# Designing a nanobody against a Fis family response regulator

The target is a Fis family DNA-binding response regulator from Cyclobacteriaceae.

Target sequence: MKNNVILVVDDELEIRALLTRFLARKGYEVISAGTLSEGRKLVDQKHPNLIFLDVNLPDGNGIKELKKWSSEFDWLQVIMMSAFDHQEARDEAFDSGAMYFLSKPFNLAKLEQVIQKKITKNN

Starting nanobody, numbered sequentially along the chain: QVQLVESGGGLVQPGGSLRLSCVASGFTISDYVINWFRQAPGKEREFVAGVNGIEDYIYYADSVKGRFTVSRDDAKNTVYLQMNSLKPEDTGVYYCKRNPWGGSPSLWGQGTQVTVSS

This is the structural model for those sequences.
Amino acid sequence: MKNNVILVVDDELEIRALLTRFLARKGYEVISAGTLSEGRKLVDQKHPNLIFLDVNLPDGNGIKELKKWSSEFDWLQVIMMSAFDHQEARDEAFDSGAMYFLSKPFNLAKLEQVIQKKITKNN
Amino acid sequence: QVQLVESGGGLVQPGGSLRLSCVASGFTISDYVINWFRQAPGKEREFVAGVNGIEDYIYYADSVKGRFTVSRDDAKNTVYLQMNSLKPEDTGVYYCKRNPWGGSPSLWGQGTQVTVSS
Repeated sequence: MKNNVILVVDDELEIRALLTRFLARKGYEVISAGTLSEGRKLVDQKHPNLIFLDVNLPDGNGIKELKKWSSEFDWLQVIMMSAFDHQEARDEAFDSGAMYFLSKPFNLAKLEQVIQKKITKNN
Repeated sequence: QVQLVESGGGLVQPGGSLRLSCVASGFTISDYVINWFRQAPGKEREFVAGVNGIEDYIYYADSVKGRFTVSRDDAKNTVYLQMNSLKPEDTGVYYCKRNPWGGSPSLWGQGTQVTVSS
């Protein structure tokens, strides 16, 4: 049985709402958090197999937290999101366990490309 | 059996060169982010260089920029790390790692030893 739970961690309500609507239309169960602390609780409770994770959150840096989460959960697939696409942030995201880095603002076409085929596992 | 296997390590003098290989079995290496890490005795693993196969994006730790080059041979399902101008500080076990994606968890190779000494 495949895991259909996706977590969105972003302090902007509009981003959470956009991703929730888009991913729910694709058949995923979407849960969201506005902080890293709330996000970590949801990782522990729901074991999402994919996270959309913002870099800048009220309670810290998402990439630094990703490094910790990736060492603990070898199954956790990550897409980073950021309004600032610096080469150093992008590089650090990938070495910390992310597969994609999305520059904000992003549109539905970019989201479609990112999630196509490679974020779901067929049984 | 899904695996990564590193090879190409050895003993080399400072200023010398080595080429490491990371060969994937059971999956297509170009579909993933593949990172090289290294670990010296008594130290934590540290990032060296990597490639995002989907975006054709290659990146390096500051300590190796200009000296190391990552490349990929999709026909051989292999990622290479060309190491030039080697220093004693480059000594360690070199691992390749696949990031989680497509329902596949992270995966580490067993490592290959690089020793740079005069």

All structures and binding effects described here are computed predictions, and none has been measured.

## 1. Tyr32Phe and Tyr57Trp

What do Tyr32Phe in CDR1 and Tyr57Trp in CDR2 do to the starting nanobody?

Predicted binding is much weaker, so the start remains the working design. Binder Tyr32 only grazes target Met99, whereas Tyr57 lies against target Arg90, Asp91 and Phe94 and hydrogen-bonds to Asp91. Tryptophan is bulkier and lacks the hydroxyl, which may spoil that fit, but the mutant cannot be placed reliably and either swap could be responsible.

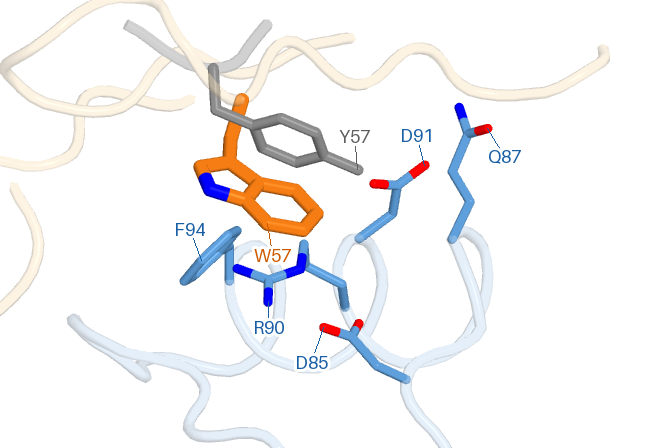
Tyr57Trp overlaid on the earlier pose near target Arg90, Asp91 and Phe94, with the old side chain gray, the new one orange and target residues blue. The close-ups each come from a single predicted structure, whose polar contacts are dashed; the text counts only contacts that most of the models share.

## 2. Tyr32Phe and Tyr59Arg

How does Tyr32Phe fare alongside Tyr59Arg in CDR2?

The mutant underperforms badly in silico and is dropped. Binder Tyr59 rests on target Asp91 and Phe94. Arginine could in principle pair with the aspartate, yet no dependable complex emerges. Losing a ring against Phe94 may matter, though Tyr32Phe could contribute.

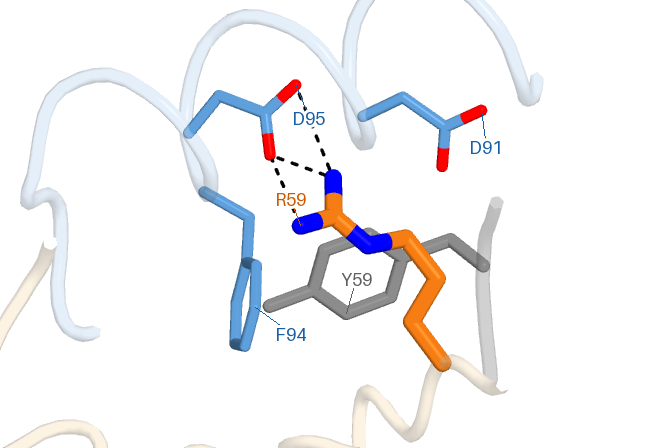
Tyr59Arg beside target Asp91, Phe94 and Asp95.

## 3. Pro100Thr

What follows from Pro100Thr in CDR3?

This swap is predicted to diminish binding sharply and is not kept. Binder Pro100 sits against Leu76 in a target loop, and with threonine the binding geometry becomes uncertain. Proline restricts the backbone, so it may hold CDR3 in shape while supplying a nonpolar contact.

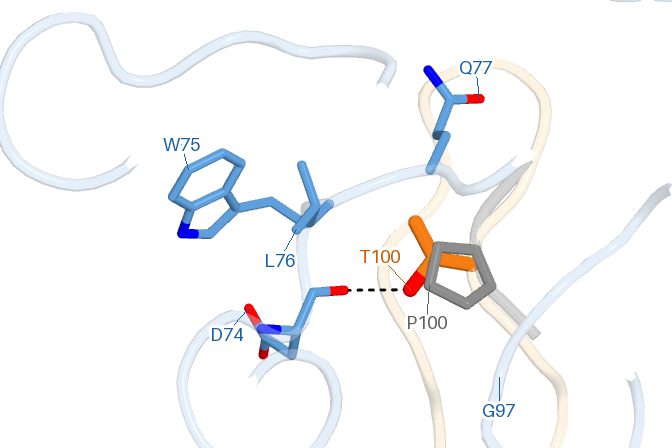
Pro100Thr near target Trp75, Leu76 and Gln77.

## 4. Ser106Leu

How does Ser106Leu, further along CDR3, affect the design?

Predicted binding is stronger, and this mutant becomes the working design. Binder Ser106 shares a backbone-to-backbone hydrogen bond with target Asp74. Leucine keeps it and also packs against Asp74, while binder Trp101 gains contact with target Val114. The larger side chain probably helps by covering more of the target loop.

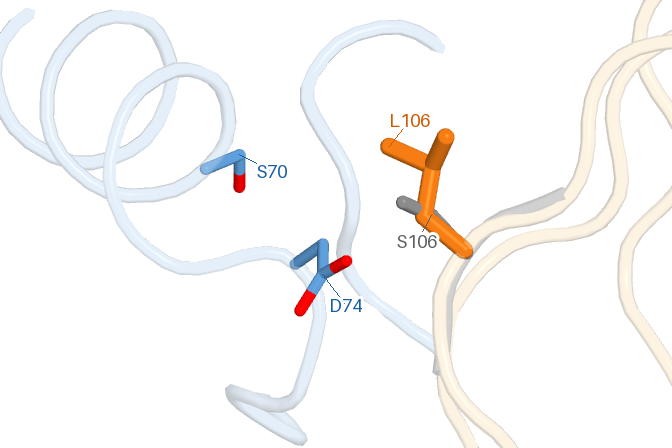
Ser106Leu with target Ser70 and Asp74.

## 5. Asn99Trp, Trp101Asp and Pro105Phe

What happens when CDR3 takes Asn99Trp, Trp101Asp and Pro105Phe together?

The result is a far poorer predicted binder and is set aside. In the working design, Asn99 hydrogen-bonds to the target backbone at Phe94 and Ala98, Pro105 touches target Asp74, and Trp101 covers a largely nonpolar patch including target Leu50, Ile79 and Met99. The mutant has no trustworthy pose. Lost hydrogen bonds, charge on that patch or a reshaped loop could each be the cause.

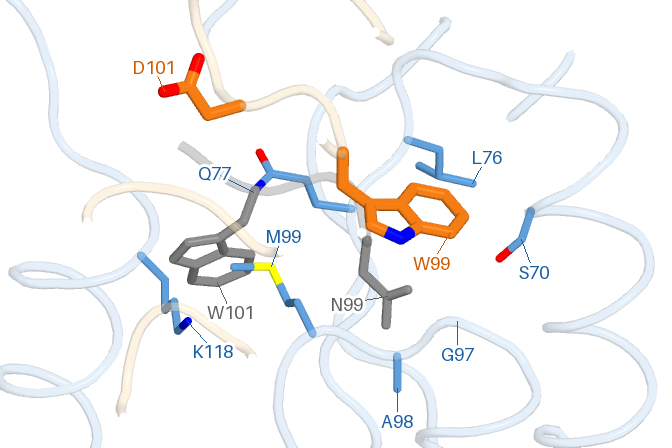
Trp101Asp and Asn99Trp among target Gln77, Gly97, Ala98 and Met99.

## 6. Tyr59His and Trp101Leu

What is the effect of pairing Tyr59His with Trp101Leu?

Predicted binding is far weaker, and neither swap is kept. Histidine offers target Asp91 and Phe94 a smaller, more polar ring, while leucine stays hydrophobic but changes the shape facing the target's Met99 patch. With no reliable model of the complex, their contacts and separate effects are unknown.

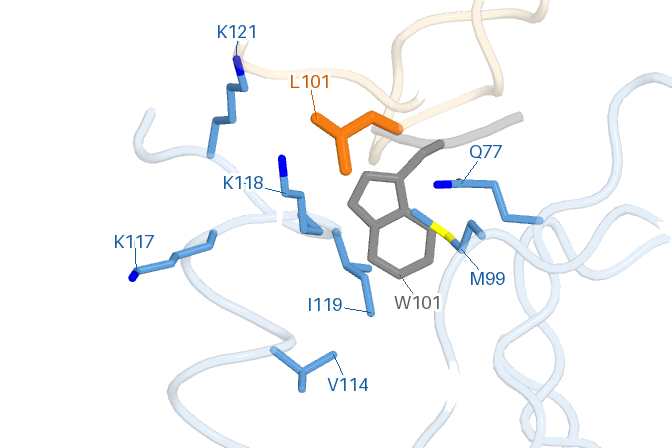
Trp101Leu near target Gln77, Met99, Val114 and Lys118.

## 7. Pro105Glu

How does the working design respond to Pro105Glu?

It underperforms heavily in silico, so proline stays. Binder Pro105 lies against target Asp74, and the glutamate mutant finds no convincing placement. Repulsion between the acidic side chains is plausible, as is a loss of loop rigidity.

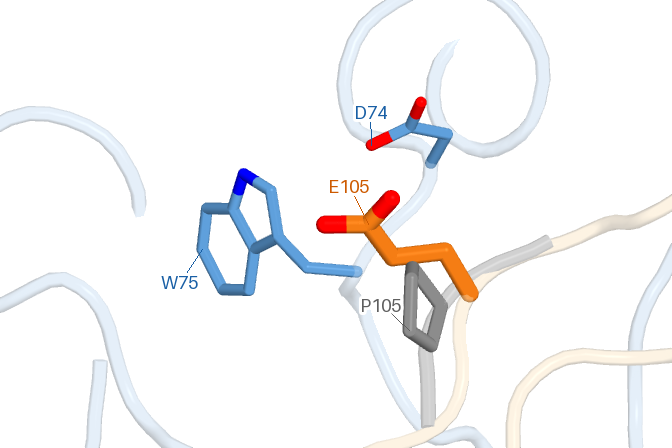
Pro105Glu beside target Asp74 and Trp75.

## 8. Tyr57Phe

What does Tyr57Phe do on its own?

It is predicted to diminish binding greatly and is discarded. Binder Tyr57 contacts Arg90 and Phe94 on a target helix and hydrogen-bonds to Asp91. Phenylalanine removes just the hydroxyl, yet the nanobody can no longer be positioned with confidence. This suggests that the bond to Asp91 matters, which would also fit the earlier tryptophan mutant.

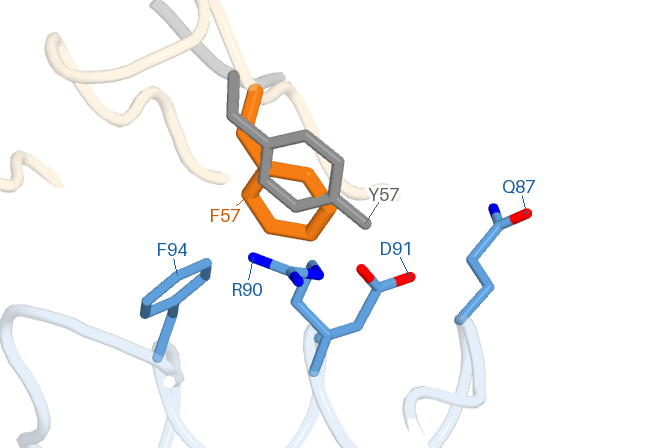
Tyr57Phe overlaid on the earlier pose, with target Arg90, Asp91 and Phe94.

## 9. Asn52Tyr and Trp101Gly

What comes of combining Asn52Tyr in CDR2 with Trp101Gly in CDR3?

The mutant outperforms the working design in silico and replaces it. Binder Asn52 touches target Phe94 and hydrogen-bonds to the Met99 backbone. Tyrosine keeps the Phe94 contact and trades that bond for packing on target Tyr100 and a hydrogen bond to Lys118.

Gly101 gives up tryptophan's broad footprint, merely brushing target Gln77 and Met99. Binder Pro105 gains target Trp75, while binder Val33 loses Met99 and Ile54 loses Met99 and Tyr100. The tyrosine may compensate, or glycine may let CDR3 settle differently, but this mutant cannot distinguish the two.

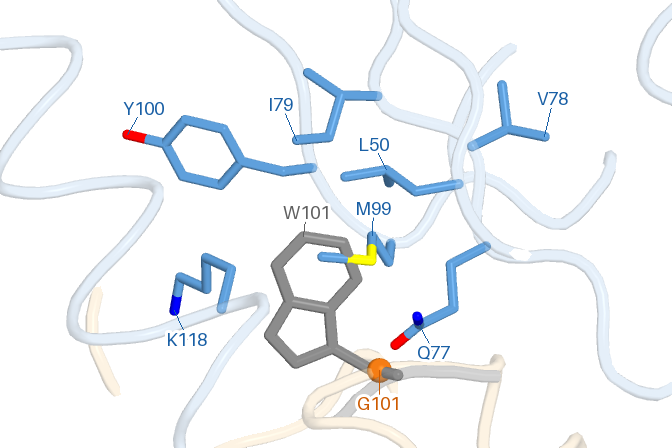
Trp101Gly facing target Leu50, Gln77, Ile79 and Met99.

## 10. Asn35Ile, Gly102Thr and Leu106Ile

How do the beta-branched swaps Asn35Ile, Gly102Thr and Leu106Ile fare?

They make a much poorer predicted binder, with no well-defined pose, and are dropped. Binder Asn35 in CDR1 hydrogen-bonds to the target's Phe94 backbone, which isoleucine's side chain cannot do. The binder backbone bonds to target Gln77 and Lys118 at Gly102, and to Asp74 at Leu106. Branching could distort those bonds, although no swap is isolated.

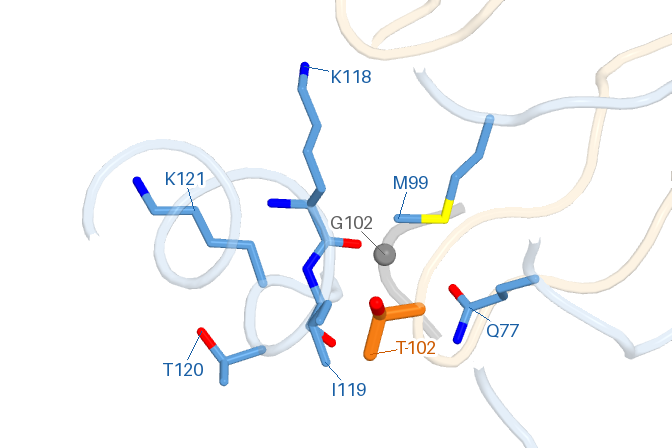
Gly102Thr overlaid on the earlier pose near target Gln77 and Lys118.

## 11. Val33Glu and Gly102Glu

What if Val33Glu and Gly102Glu add negative charge to CDR1 and CDR3?

Predicted binding becomes much weaker, leaving the working design unchanged. Binder Val33 rests on target Phe94, an unlikely partner for a carboxylate. At binder position 102, a side chain might disturb the backbone bonds that glycine makes. Both ideas are tentative because the mutant's placement is unresolved.

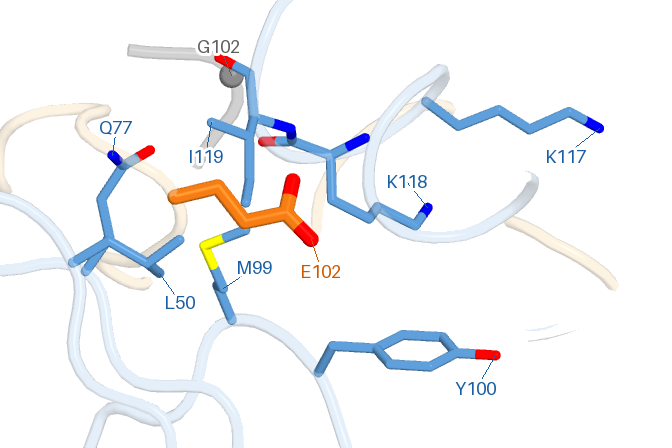
Gly102Glu with target Gln77, Met99 and Lys118.

## 12. Asp31Glu, Tyr52Ser and Glu55Gln

Where do Asp31Glu in CDR1 and Tyr52Ser and Glu55Gln in CDR2 lead?

Together they are predicted to boost binding, and all enter the working design. Binder Glu55 hardly reaches target Tyr100, but glutamine packs against it and hydrogen-bonds to the backbone of target Phe101. An amide can donate a hydrogen bond where a carboxylate cannot, which may suit this strand.

Ser52 retains target Phe94 but loses Tyr100 and Lys118, and position 31 goes from skimming Lys118 to no steady contact. Binder Val33, Ile54 and Tyr57 regain packing on target Met99, Tyr100 and Asp91 respectively, while Gly102 loses its bond to Lys118. The gain cannot be assigned to one swap.

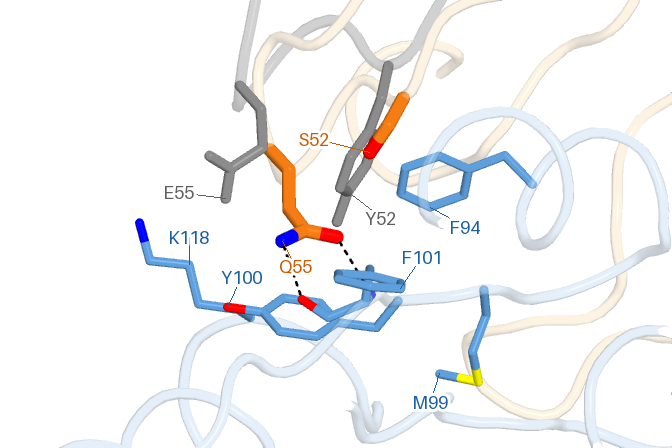
Tyr52Ser and Glu55Gln near target Phe94, Tyr100, Phe101 and Lys118.

## 13. Gly101Trp

What happens when Gly101Trp brings back the original residue?

The mutant is a far poorer predicted binder, so glycine stays. Where glycine scarcely meets target Gln77 and Met99, tryptophan packs on both and on Leu50, Ile79 and Lys118, and binder Asn99 also gains target Met99. However, binder Pro100 loses target Gln77 and Pro105 loses Trp75. In this design the bulky ring may shift CDR3 away from that stretch, costing more than its added contacts return.

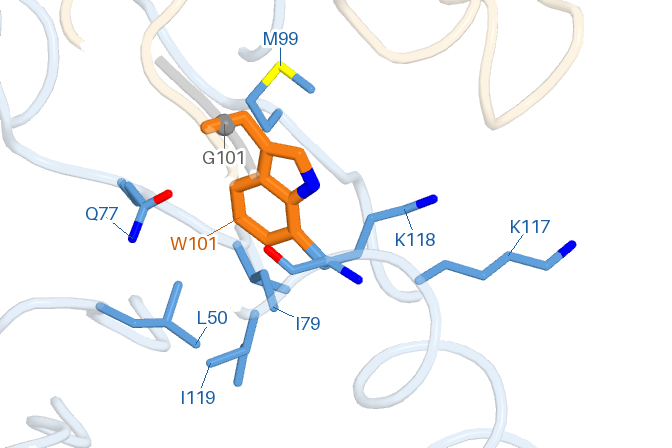
Gly101Trp among target Leu50, Gln77, Ile79, Met99 and Lys118.

## 14. Gln55Tyr

How does Gln55Tyr in CDR2 compare with the working design?

It underperforms by a wide margin in silico and is not adopted. Tyrosine still contacts target Tyr100, but the hydrogen bond to the Phe101 backbone disappears, as does binder Tyr57's packing on target Asp91. Glutamine's value therefore seems to lie in its amide more than in packing alone.

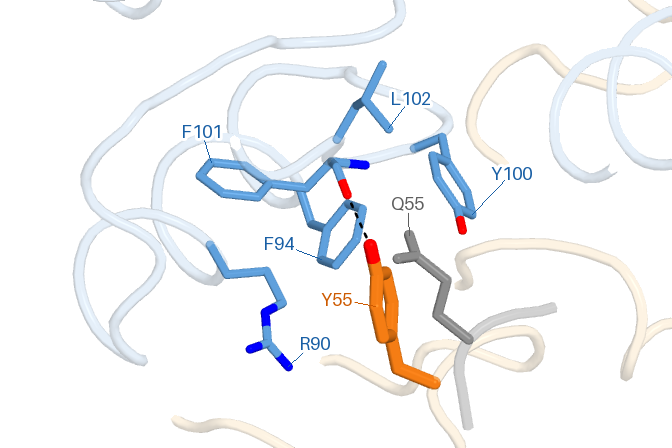
Gln55Tyr beside target Arg90, Tyr100 and Phe101.

## 15. Tyr32Phe, Tyr59Thr and Pro100Gln

What results from Tyr32Phe, Tyr59Thr and Pro100Gln, one in each CDR?

Predicted binding is far weaker, and none is carried forward. Binder Tyr32 has no steady partner, but Tyr59 meets target Asp91 and Phe94, and Pro100 meets target Leu76 and Gln77. No credible pose shows the new contacts. Losing proline is a reasonable suspect given Pro100Thr, though the other swaps may contribute.

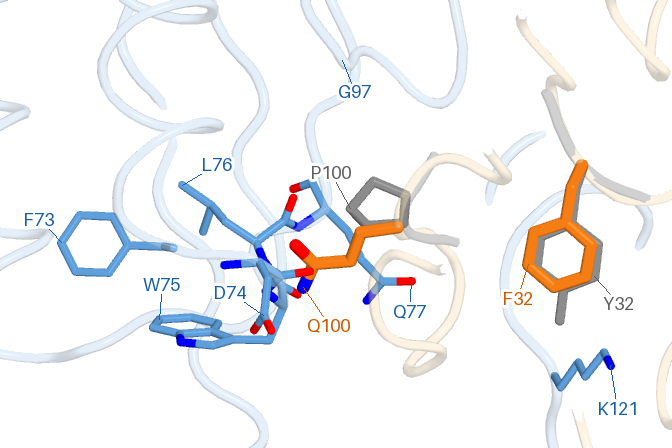
Pro100Gln and Tyr32Phe overlaid on the earlier pose near target Leu76, Gln77 and Gly97.

## What this target wants from a binder

The best design is mutant 12, a far better predicted binder than the start. Relative to that sequence it carries Asp31Glu, Asn52Ser, Glu55Gln, Trp101Gly and Ser106Leu.

Final sequence: QVQLVESGGGLVQPGGSLRLSCVASGFTISEYVINWFRQAPGKEREFVAGVSGIQDYIYYADSVKGRFTVSRDDAKNTVYLQMNSLKPEDTGVYYCKRNPGGGSPLLWGQGTQVTVSS

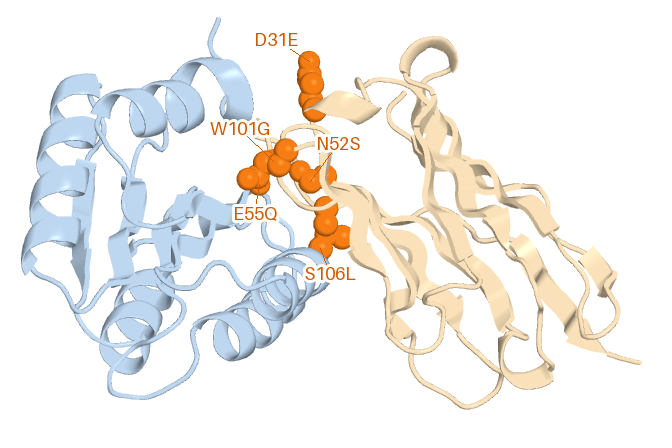
The final complex, with the target pale blue, the binder pale orange and side chains that differ from the start as orange spheres.

On the target helix spanning Arg90 to Asp95, the predictions favor binder Tyr57, with its hydroxyl bonded to Asp91. They also support keeping aromatic Tyr59, nonpolar Val33 and hydrogen-bonding Asn35 and Asn99 around target Phe94, although these are changed only in combinations. At the target's Tyr100 and Phe101 strand, they favor an amide at binder position 55 that reaches the backbone.

Along target Asp74 to Gln77, the predictions favor a close-fitting CDR3, with prolines at 100 and 105, leucine at 106 and backbone hydrogen bonds from Gly102 and Gly103. In the final design, glycine is preferred to tryptophan at 101. The changes they argue against are replacing those prolines, placing an acid beside target Asp74, removing the Tyr57 hydroxyl, and adding aromatic bulk at 55 or 101 at the expense of existing contacts.